# Nanobody variants against an RND transporter

The nanobody covered a strand of an RND transporter from Pseudomonadota, rich in valine and leucine, along with the loop after it and a segment near the C terminus of the target sequence. All structures were computed, and so was every verdict on whether a replacement helped, hurt or left binding unchanged.

Target sequence: MSHSRRVAIVILLGLVLASCDKKPPEAPPSLPRVERPVLVLNLKPEATLRINIPRAALVERGGIPGVFVLNEAGEARFRLVRPGRTGGTQVEILSGLHGNETLVLGELGAVHDGTPVATK

Starting nanobody: QVQLQESGGGLVQAGGSLRVSCAASGRTFGDYAFAWFRQAPGKEREFLAAMSRGGKTHYGDSVRGRFTISRDYAKNSVDLQLDGLRPEDTAVYYCAADRNQVISSASEYYDYWGQGTQVTVSS

Predicted complex (target, then binder):
Amino acid sequence: MSHSRRVAIVILLGLVLASCDKKPPEAPPSLPRVERPVLVLNLKPEATLRINIPRAALVERGGIPGVFVLNEAGEARFRLVRPGRTGGTQVEILSGLHGNETLVLGELGAVHDGTPVATK
Amino acid sequence: QVQLQESGGGLVQAGGSLRVSCAASGRTFGDYAFAWFRQAPGKEREFLAAMSRGGKTHYGDSVRGRFTISRDYAKNSVDLQLDGLRPEDTAVYYCAADRNQVISSASEYYDYWGQGTQVTVSS
Repeated sequence: MSHSRRVAIVILLGLVLASCDKKPPEAPPSLPRVERPVLVLNLKPEATLRINIPRAALVERGGIPGVFVLNEAGEARFRLVRPGRTGGTQVEILSGLHGNETLVLGELGAVHDGTPVATK
Repeated sequence: QVQLQESGGGLVQAGGSLRVSCAASGRTFGDYAFAWFRQAPGKEREFLAAMSRGGKTHYGDSVRGRFTISRDYAKNSVDLQLDGLRPEDTAVYYCAADRNQVISSASEYYDYWGQGTQVTVSS
């Protein structure tokens, strides 16, 4: 039993571990990215009782009224809202918004749940 | 009413930094949301950054991570720090303001505009 047993074991284990490095799998293709204007809500809590948004932000999907909210990953998410009175270019939202959302504006026909959105 | 005047533009080398300022005159600087836009010749006006009255910020994706918007209440100014400048950042930079609580990347949302300051980035 020679002095090299401690060195040989460490070297051998190090070489085996070094060869186990591999890349993660490639993510599947995502939806096409779009560029859209946004509206960043930053309403105080007392103002959330009467939220008004541009009518252009309101869409229907399958007969359900909603908006597209931009999440932290930069993806549009359809959110059901209950619209109220329309005043000019604005619409009251009776429920479905907290007043801290980033809403997608502009042409929304090509925007779907999960669409990646870049702010333009 | 608020009046806006941009300053701090000039010529800078690629990779360099520049700070542009928007001086706001008027009674209540704190009552406004502010935004920065730019426009190069032959191009549409481009959103860069906005700051709400409460300090919430949002950035255009083309400049996220390179540009930083801030307020200086002592000077009544809204500044845009431009880092990592490239020749394609060459444009007239405009400050805009609006009295709303919300901010938008759409330029028609802002009622008050400055005259602009030229930023030129050489290669």

Residues were numbered sequentially along each chain, without an antibody numbering scheme. In the starting design, the first baseline, CDR3 residues Ile103 and Ser105 formed backbone-to-backbone hydrogen bonds with target Val40 and Val38, while Val102 lay against target Leu39 and Leu41. CDR2 reached target Asn42 through Ser52 and Lys56. In the framework, Phe47 and Asp61 met target Thr119, and Asp61 formed a salt bridge with target Arg33.

## Ser52→Ala/Gly54→Ile/His58→Phe/Tyr109→Val

Predicted affinity was far lower with Ser52→Ala/Gly54→Ile/His58→Phe/Tyr109→Val. In the baseline, binder Ser52 and His58 had hydrogen-bonded to target Asn42 and Thr119, which alanine and phenylalanine side chains cannot do. That may have contributed, but the variant could not be placed reliably on the target, so its contacts were unknown.

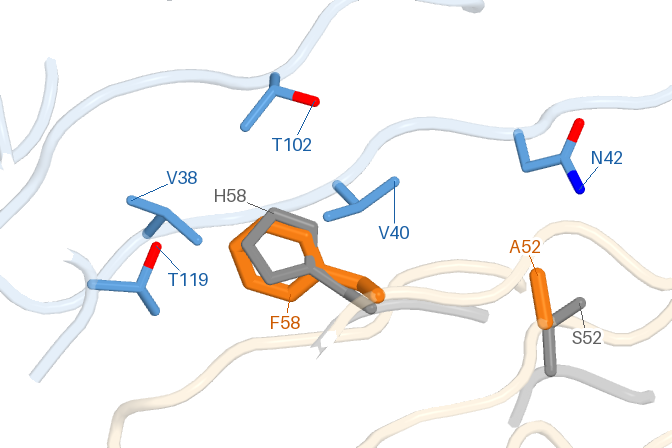
His58→Phe/Ser52→Ala, with old side chains in gray, new ones in orange and target residues, including Val40, Asn42 and Thr119, in blue. Dashes in these pictures mark polar contacts in a single prediction; the discussion ignores those that don't recur across predictions.

## Ser52→Phe/Lys56→Asp/Ser104→Ala/Ser105→Asn

Ser52→Phe/Lys56→Asp/Ser104→Ala/Ser105→Asn came out far behind in the prediction, with no dependable binding geometry. All four original residues had made hydrogen bonds, Lys56 to the backbone of target Leu41 and Asn100. Lysine can donate to backbone carbonyls whereas charged aspartate cannot, one of several possible causes of the loss.

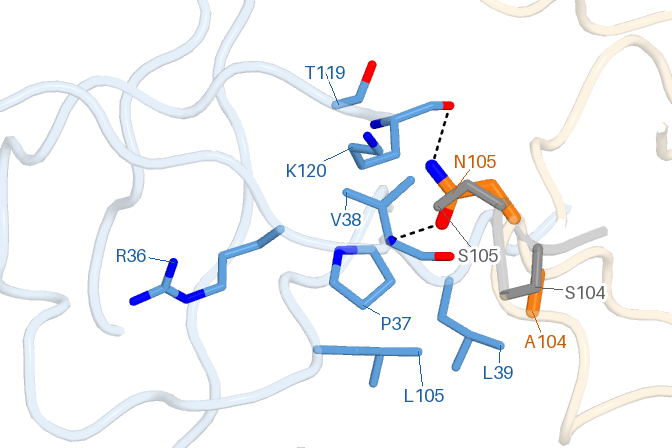
Ser105→Asn/Ser104→Ala beside target Val38, Leu39 and Lys120.

## Ile103→Ser

Computed binding went down with Ile103→Ser alone, and the starting design remained the baseline. The isoleucine had paired its backbone with target Val40 and rested its side chain against the same residue. Serine offers much less nonpolar surface, a plausible cost here, although the variant's position on the target was uncertain.

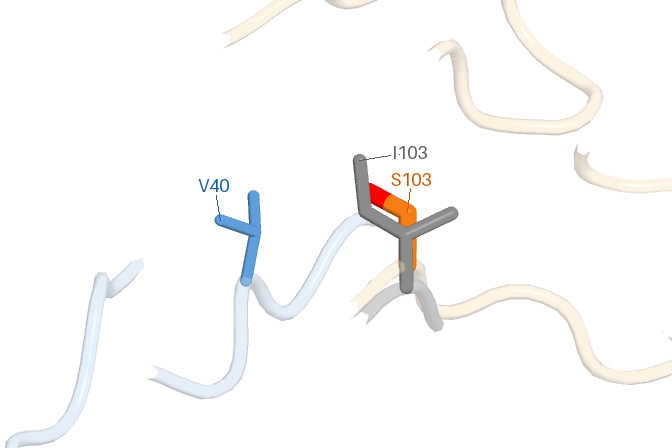
Ile103→Ser next to target Val40.

## Arg53→Trp/Val102→Asp/Ile103→Ser/Tyr109→His

Arg53→Trp/Val102→Asp/Ile103→Ser/Tyr109→His gave a predicted gain and became the baseline. Binder Arg53 had lacked a steady partner, whereas Trp53 lay against target Lys44 and hydrogen-bonded to the backbone of target Asn42. Asp102 also bonded to that backbone, keeping contact with target Leu41 but giving up Leu39. Ser103 retained only the backbone pairing with target Val40, and His109 just grazed target Leu39, where the tyrosine had rested.

Elsewhere, binder Gln101 gained contact with target Lys44 and a hydrogen bond to its backbone, while binder His58 lost target Thr119. The new hold on the target loop may have outweighed the losses, but this variant could not assign credit to any one replacement.

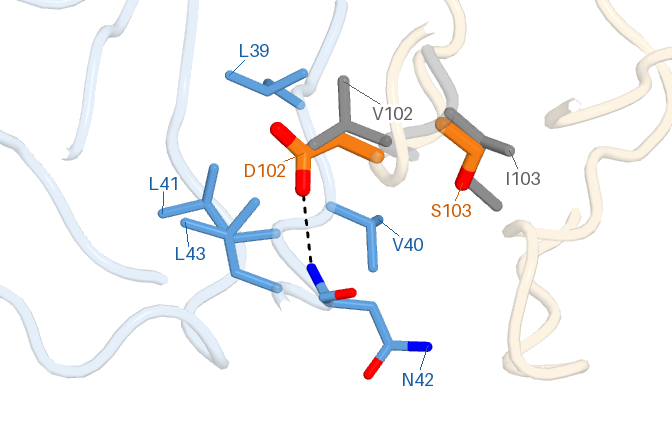
Val102→Asp/Ile103→Ser along target Leu39 to Leu43.

## Ser105→Thr

A large predicted loss followed Ser105→Thr. Threonine kept the serine's hydrogen bonds to target Val38 and Lys120 and added close contact with Val38, and binder Asp31 gained a salt bridge to target Lys44. However, target Thr119 lost its contact with binder Phe47 and its backbone pairing with binder Asp61, and binder Gln101 lost its bond to target Lys44. The extra methyl group may have shifted the nanobody at a spot with little spare room.

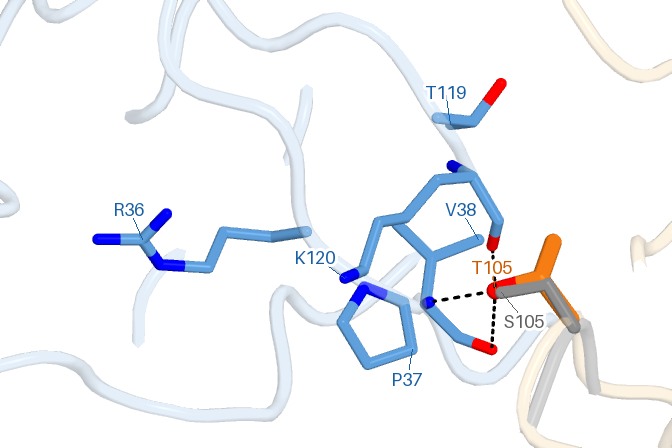
Ser105→Thr among target Val38, Thr119 and Lys120.

## Lys56→Tyr/Tyr59→Thr/Gln101→Trp/Ser104→Val

With Lys56→Tyr/Tyr59→Thr/Gln101→Trp/Ser104→Val, computed binding went down sharply. Binder Lys56, Gln101 and Ser104 had all hydrogen-bonded to the target backbone, while Tyr59 had only brushed target Thr119. Those bonds probably depended on the reach and polarity of the old side chains, but no trustworthy complex emerged to confirm this.

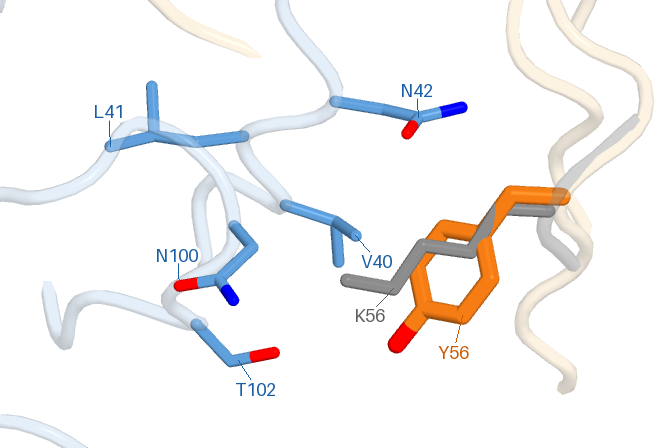
Lys56→Tyr near target Leu41, Asn42 and Asn100, with the variant laid onto the baseline pose.

## Tyr59→Trp/Asp102→Asn/Ser103→Arg/Ser104→Tyr

The prediction put Tyr59→Trp/Asp102→Asn/Ser103→Arg/Ser104→Tyr far behind and left its placement unresolved. Binder Ser103 and Ser104 had sat close enough to bond with the backbone of target Val40 and Val38. Arginine and tyrosine may have been too bulky there, though the other replacements could also have mattered.

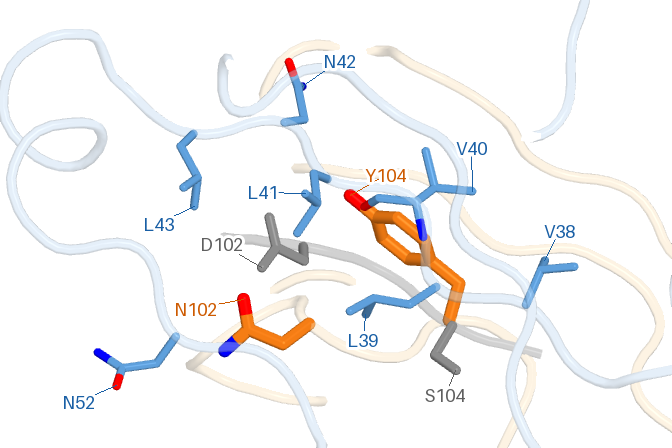
Asp102→Asn/Ser104→Tyr overlaid on the baseline pose beside target Val38 to Leu43.

## Gly54→Leu/Gln101→Leu/Asp102→Ser/Ser103→Gly

Gly54→Leu/Gln101→Leu/Asp102→Ser/Ser103→Gly had much lower predicted affinity and no well-defined bound arrangement. Binder Gln101 and Asp102 had held the target backbone at Lys44 and Asn42. Leucine lacks glutamine's hydrogen-bonding amide, and glycine may have loosened the CDR3 segment paired with target Val40.

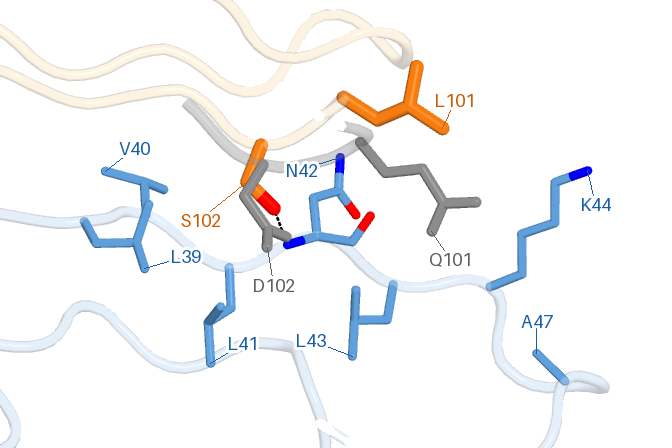
Asp102→Ser/Gln101→Leu facing target Leu41, Asn42, Leu43 and Lys44.

## Ser52→Thr/Gly54→Leu/Asp102→Leu/Ser103→Arg

Ser52→Thr/Gly54→Leu/Asp102→Leu/Ser103→Arg produced a large predicted loss. Binder Ser52 and Asp102 had hydrogen-bonded to target Asn42, with Gly54 just within reach of it. Added bulk could have crowded that asparagine, but the modelled complex was too uncertain to tell.

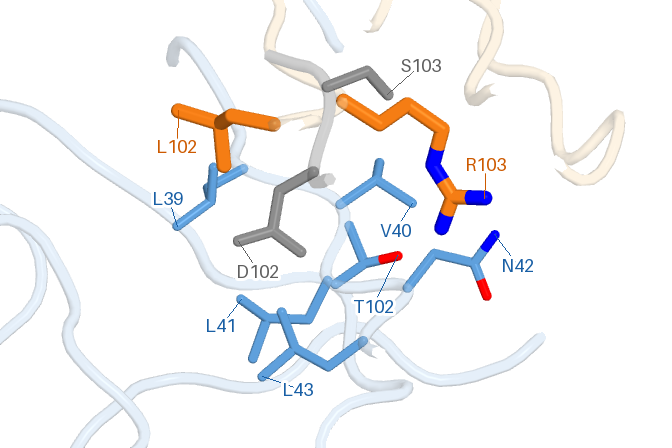
Asp102→Leu/Ser103→Arg superimposed on the baseline pose along target Leu39 to Leu43.

## Asp102→Leu

On its own, Asp102→Leu sent computed binding far down. Leucine touched target Leu39, Leu41 and Leu43, but the aspartate's bond to the backbone of target Asn42 disappeared, as did the bond from binder Gln101 to target Lys44. Wider hydrophobic contact was therefore not enough, perhaps because leucine's size disturbed the neighbouring fit.

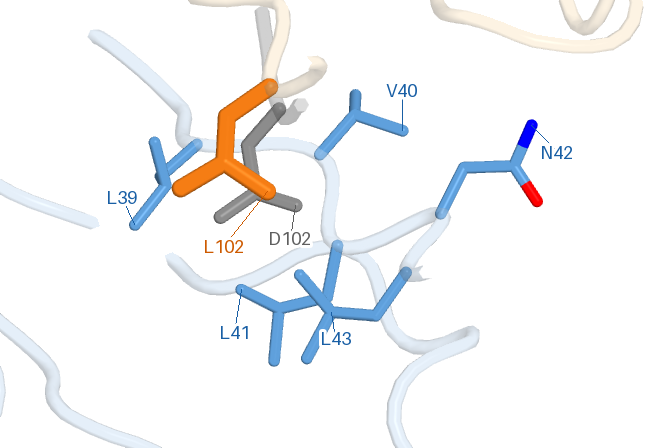
Asp102→Leu against target Leu39, Leu41 and Leu43.

## His58→Glu/Tyr59→Arg/Ser103→Phe/Ser105→Lys

Predicted affinity fell steeply for His58→Glu/Tyr59→Arg/Ser103→Phe/Ser105→Lys, whose contacts could not be established. Binder His58 had leaned on target Val40, a poor partner for a charged glutamate. Lysine also removed the hydroxyl of binder Ser105, which had sat by the backbone of target Val38 and Lys120, and probably needed more room.

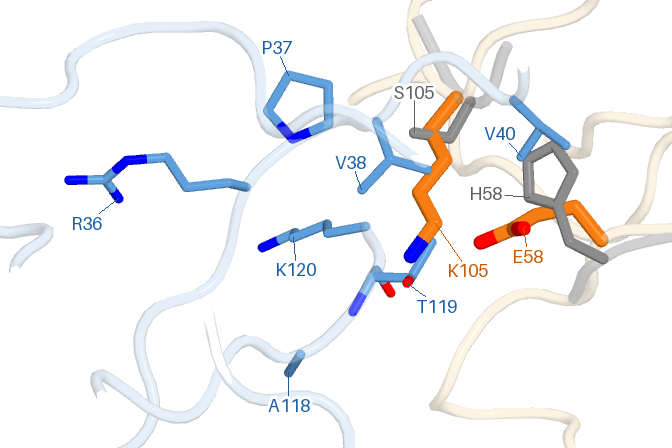
Ser105→Lys/His58→Glu set onto the baseline pose near target Val38, Val40, Thr119 and Lys120.

## Ser52→Val/His58→Ser/Asp102→Lys/Ser103→Tyr

Ser52→Val/His58→Ser/Asp102→Lys/Ser103→Tyr finished far behind the baseline in the prediction, without a credible docked structure. Valine could not reproduce the side-chain hydrogen bond from binder Ser52 to target Asn42. Lysine reversed the charge of binder Asp102, so the hold on that asparagine may have suffered from both CDRs.

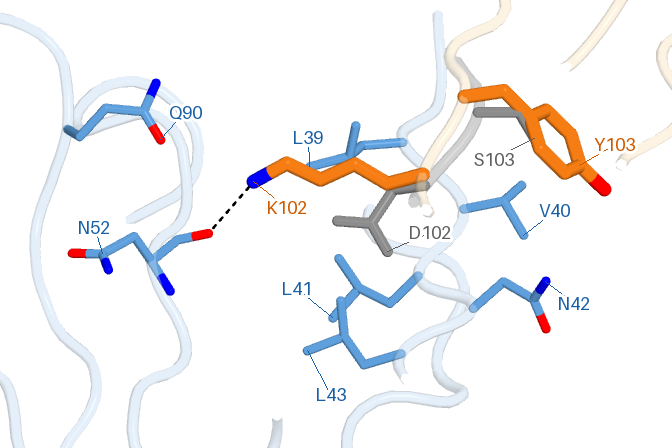
Asp102→Lys/Ser103→Tyr beside target Leu39 to Leu43.

## Ser52→Thr/Lys56→Arg/Ser103→Gly/Ser104→Asn

Computed binding dropped heavily with Ser52→Thr/Lys56→Arg/Ser103→Gly/Ser104→Asn. Binder Ser52, Lys56 and Ser104 had each combined hydrogen bonding with close packing along target Val38 to Asn42. Their replacements preserved polarity or charge, hinting that shape mattered too, although glycine's flexibility was another possible cause. No reliable structure was available to separate these explanations.

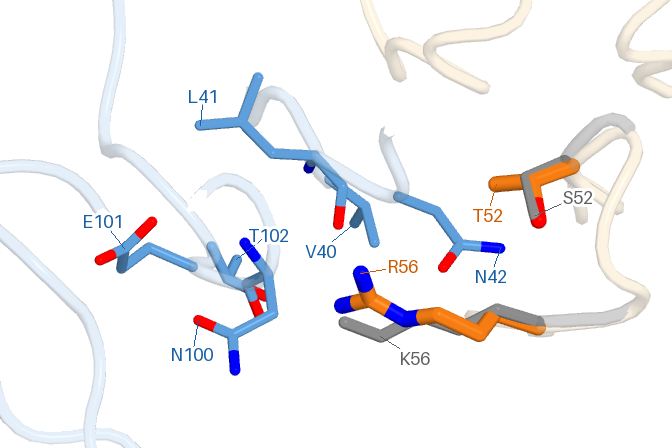
Lys56→Arg/Ser52→Thr laid over the baseline pose near target Val40, Asn42 and Asn100.

## Gly54→Met/Lys56→Pro/Asp102→Phe/Ser104→Asn

For Gly54→Met/Lys56→Pro/Asp102→Phe/Ser104→Asn, the predicted loss was large and the binding mode unclear. Proline could not supply the amino group with which binder Lys56 had reached the backbone of target Leu41 and Asn100. Phenylalanine may also have been too large for the aspartate's place beside target Leu41.

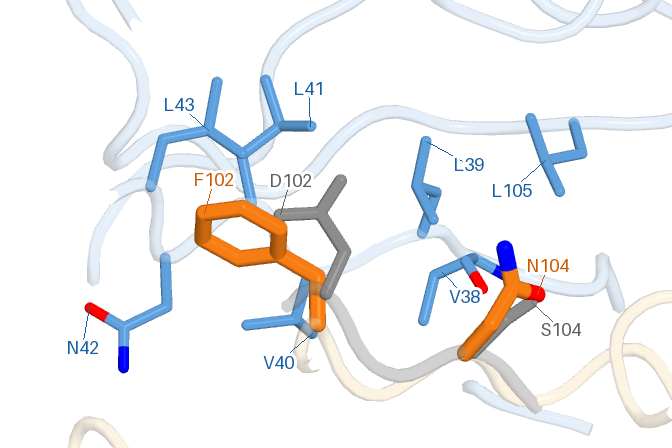
Asp102→Phe/Ser104→Asn mapped onto the baseline pose along target Val38 to Leu43.

## Gln101→Arg/Ser103→Leu/Ser104→Phe/Ser105→Arg

Gln101→Arg/Ser103→Leu/Ser104→Phe/Ser105→Arg left predicted affinity far lower. The three binder serines had run along the target strand, bonding to its backbone at Val38 and Val40. Enlarging them all plausibly blocked that close approach, though the new contacts remained undetermined.

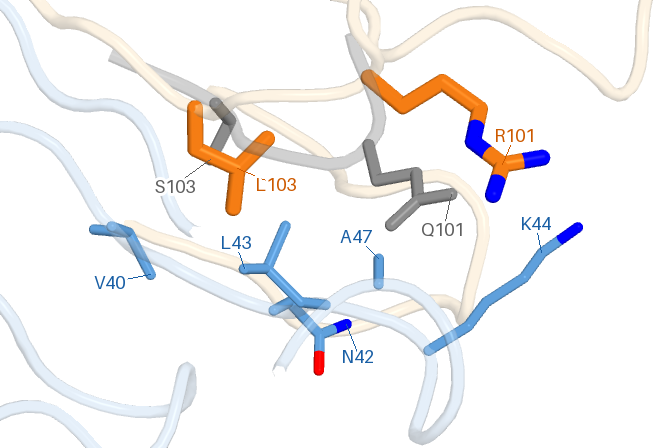
Gln101→Arg/Ser103→Leu overlaid on the baseline pose by target Val40, Leu43 and Lys44.

## Trp53→Thr/Gln101→Tyr/Ser104→Trp/Ala106→Met

In the prediction, Trp53→Thr/Gln101→Tyr/Ser104→Trp/Ala106→Met trailed by a wide margin and had no convincing placement. It replaced both binder residues that had rested against target Lys44, Trp53 and Gln101. It also added bulk where Ser104 and Ala106 had approached target Val38, so either region could have been responsible.

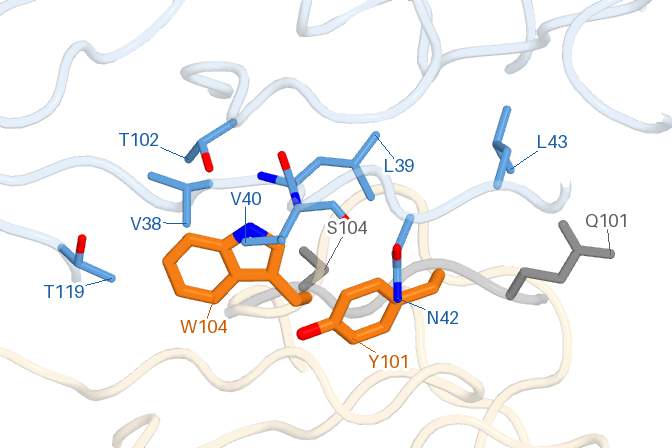
Gln101→Tyr/Ser104→Trp superimposed on the baseline pose near target Val38, Leu39 and Leu43.

## Asp102→Val

Asp102→Val came out ahead in the prediction and was carried forward. Restoring the starting residue gave up the aspartate's bond to target Asn42 but recovered contact with target Leu39 alongside Leu41. The backbone of binder Trp53 gained a hydrogen bond to target Asn42, while binder Ser52 lost its packing there. Valine, unlike leucine, also preserved the bond from binder Gln101 to target Lys44, suggesting that it was compact enough to cover the target leucines without disturbing its neighbour.

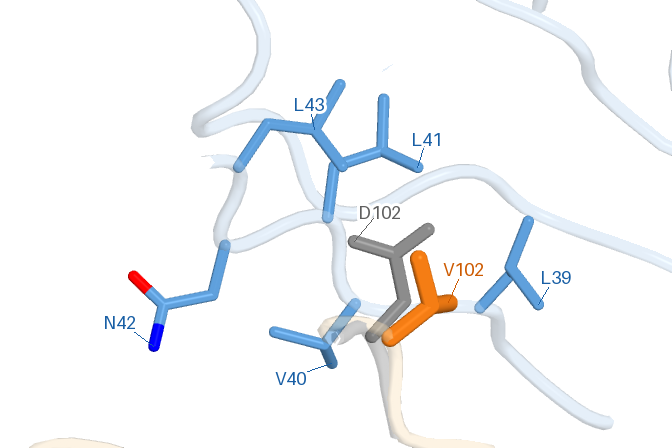
Asp102→Val beside target Leu39, Leu41 and Asn42.

## Arg53→Trp/Ile103→Ser/Tyr109→His and the target's preferences

The best design overall carried Arg53→Trp/Ile103→Ser/Tyr109→His. Its predicted affinity was far higher than that of the starting nanobody, and its interface was modelled with confidence.

Final nanobody: QVQLQESGGGLVQAGGSLRVSCAASGRTFGDYAFAWFRQAPGKEREFLAAMSWGGKTHYGDSVRGRFTISRDYAKNSVDLQLDGLRPEDTAVYYCAADRNQVSSSASEHYDYWGQGTQVTVSS

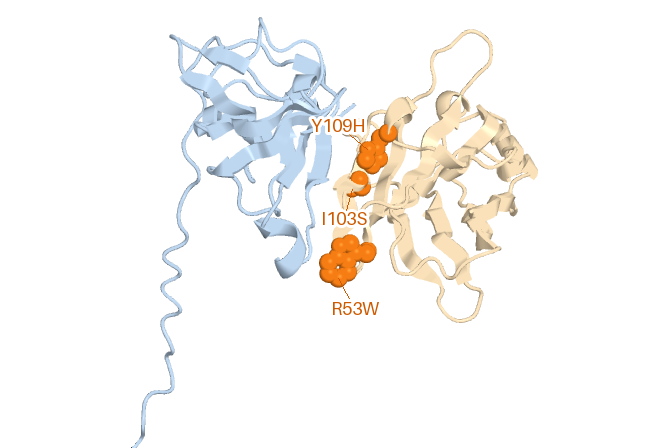
The whole final complex, with the target in pale blue, the binder in pale orange and the side chains of Arg53→Trp/Ile103→Ser/Tyr109→His as orange spheres.

The predictions favored a CDR3 lying close along the target strand, with binder positions 103 and 105 pairing with the backbone of target Val40 and Val38, and small hydroxyl side chains at 104 and 105. At binder position 102 they favored a compact hydrophobic residue over target Leu39 and Leu41: valine led aspartate, and leucine was far behind. Ser103 was a predicted loss alone and succeeded only in the company of Trp53 and His109. Those two were never separated, though the contacts pointed to the tryptophan, which engaged target Asn42 and Lys44.

The favored interface also kept the hydroxyl of binder Ser52, the amino group of Lys56 and the amide of Gln101 as hydrogen-bonding partners around the target loop. Binder His58 covered target Val40, and framework Phe47 and Asp61 held the segment around target Thr119. The clearest things to avoid were leucine at binder position 102 and even threonine's extra methyl at 105. Combinations that put bulky residues at 103 to 105 or replaced several polar anchors were also disfavored, although their individual costs remained unknown.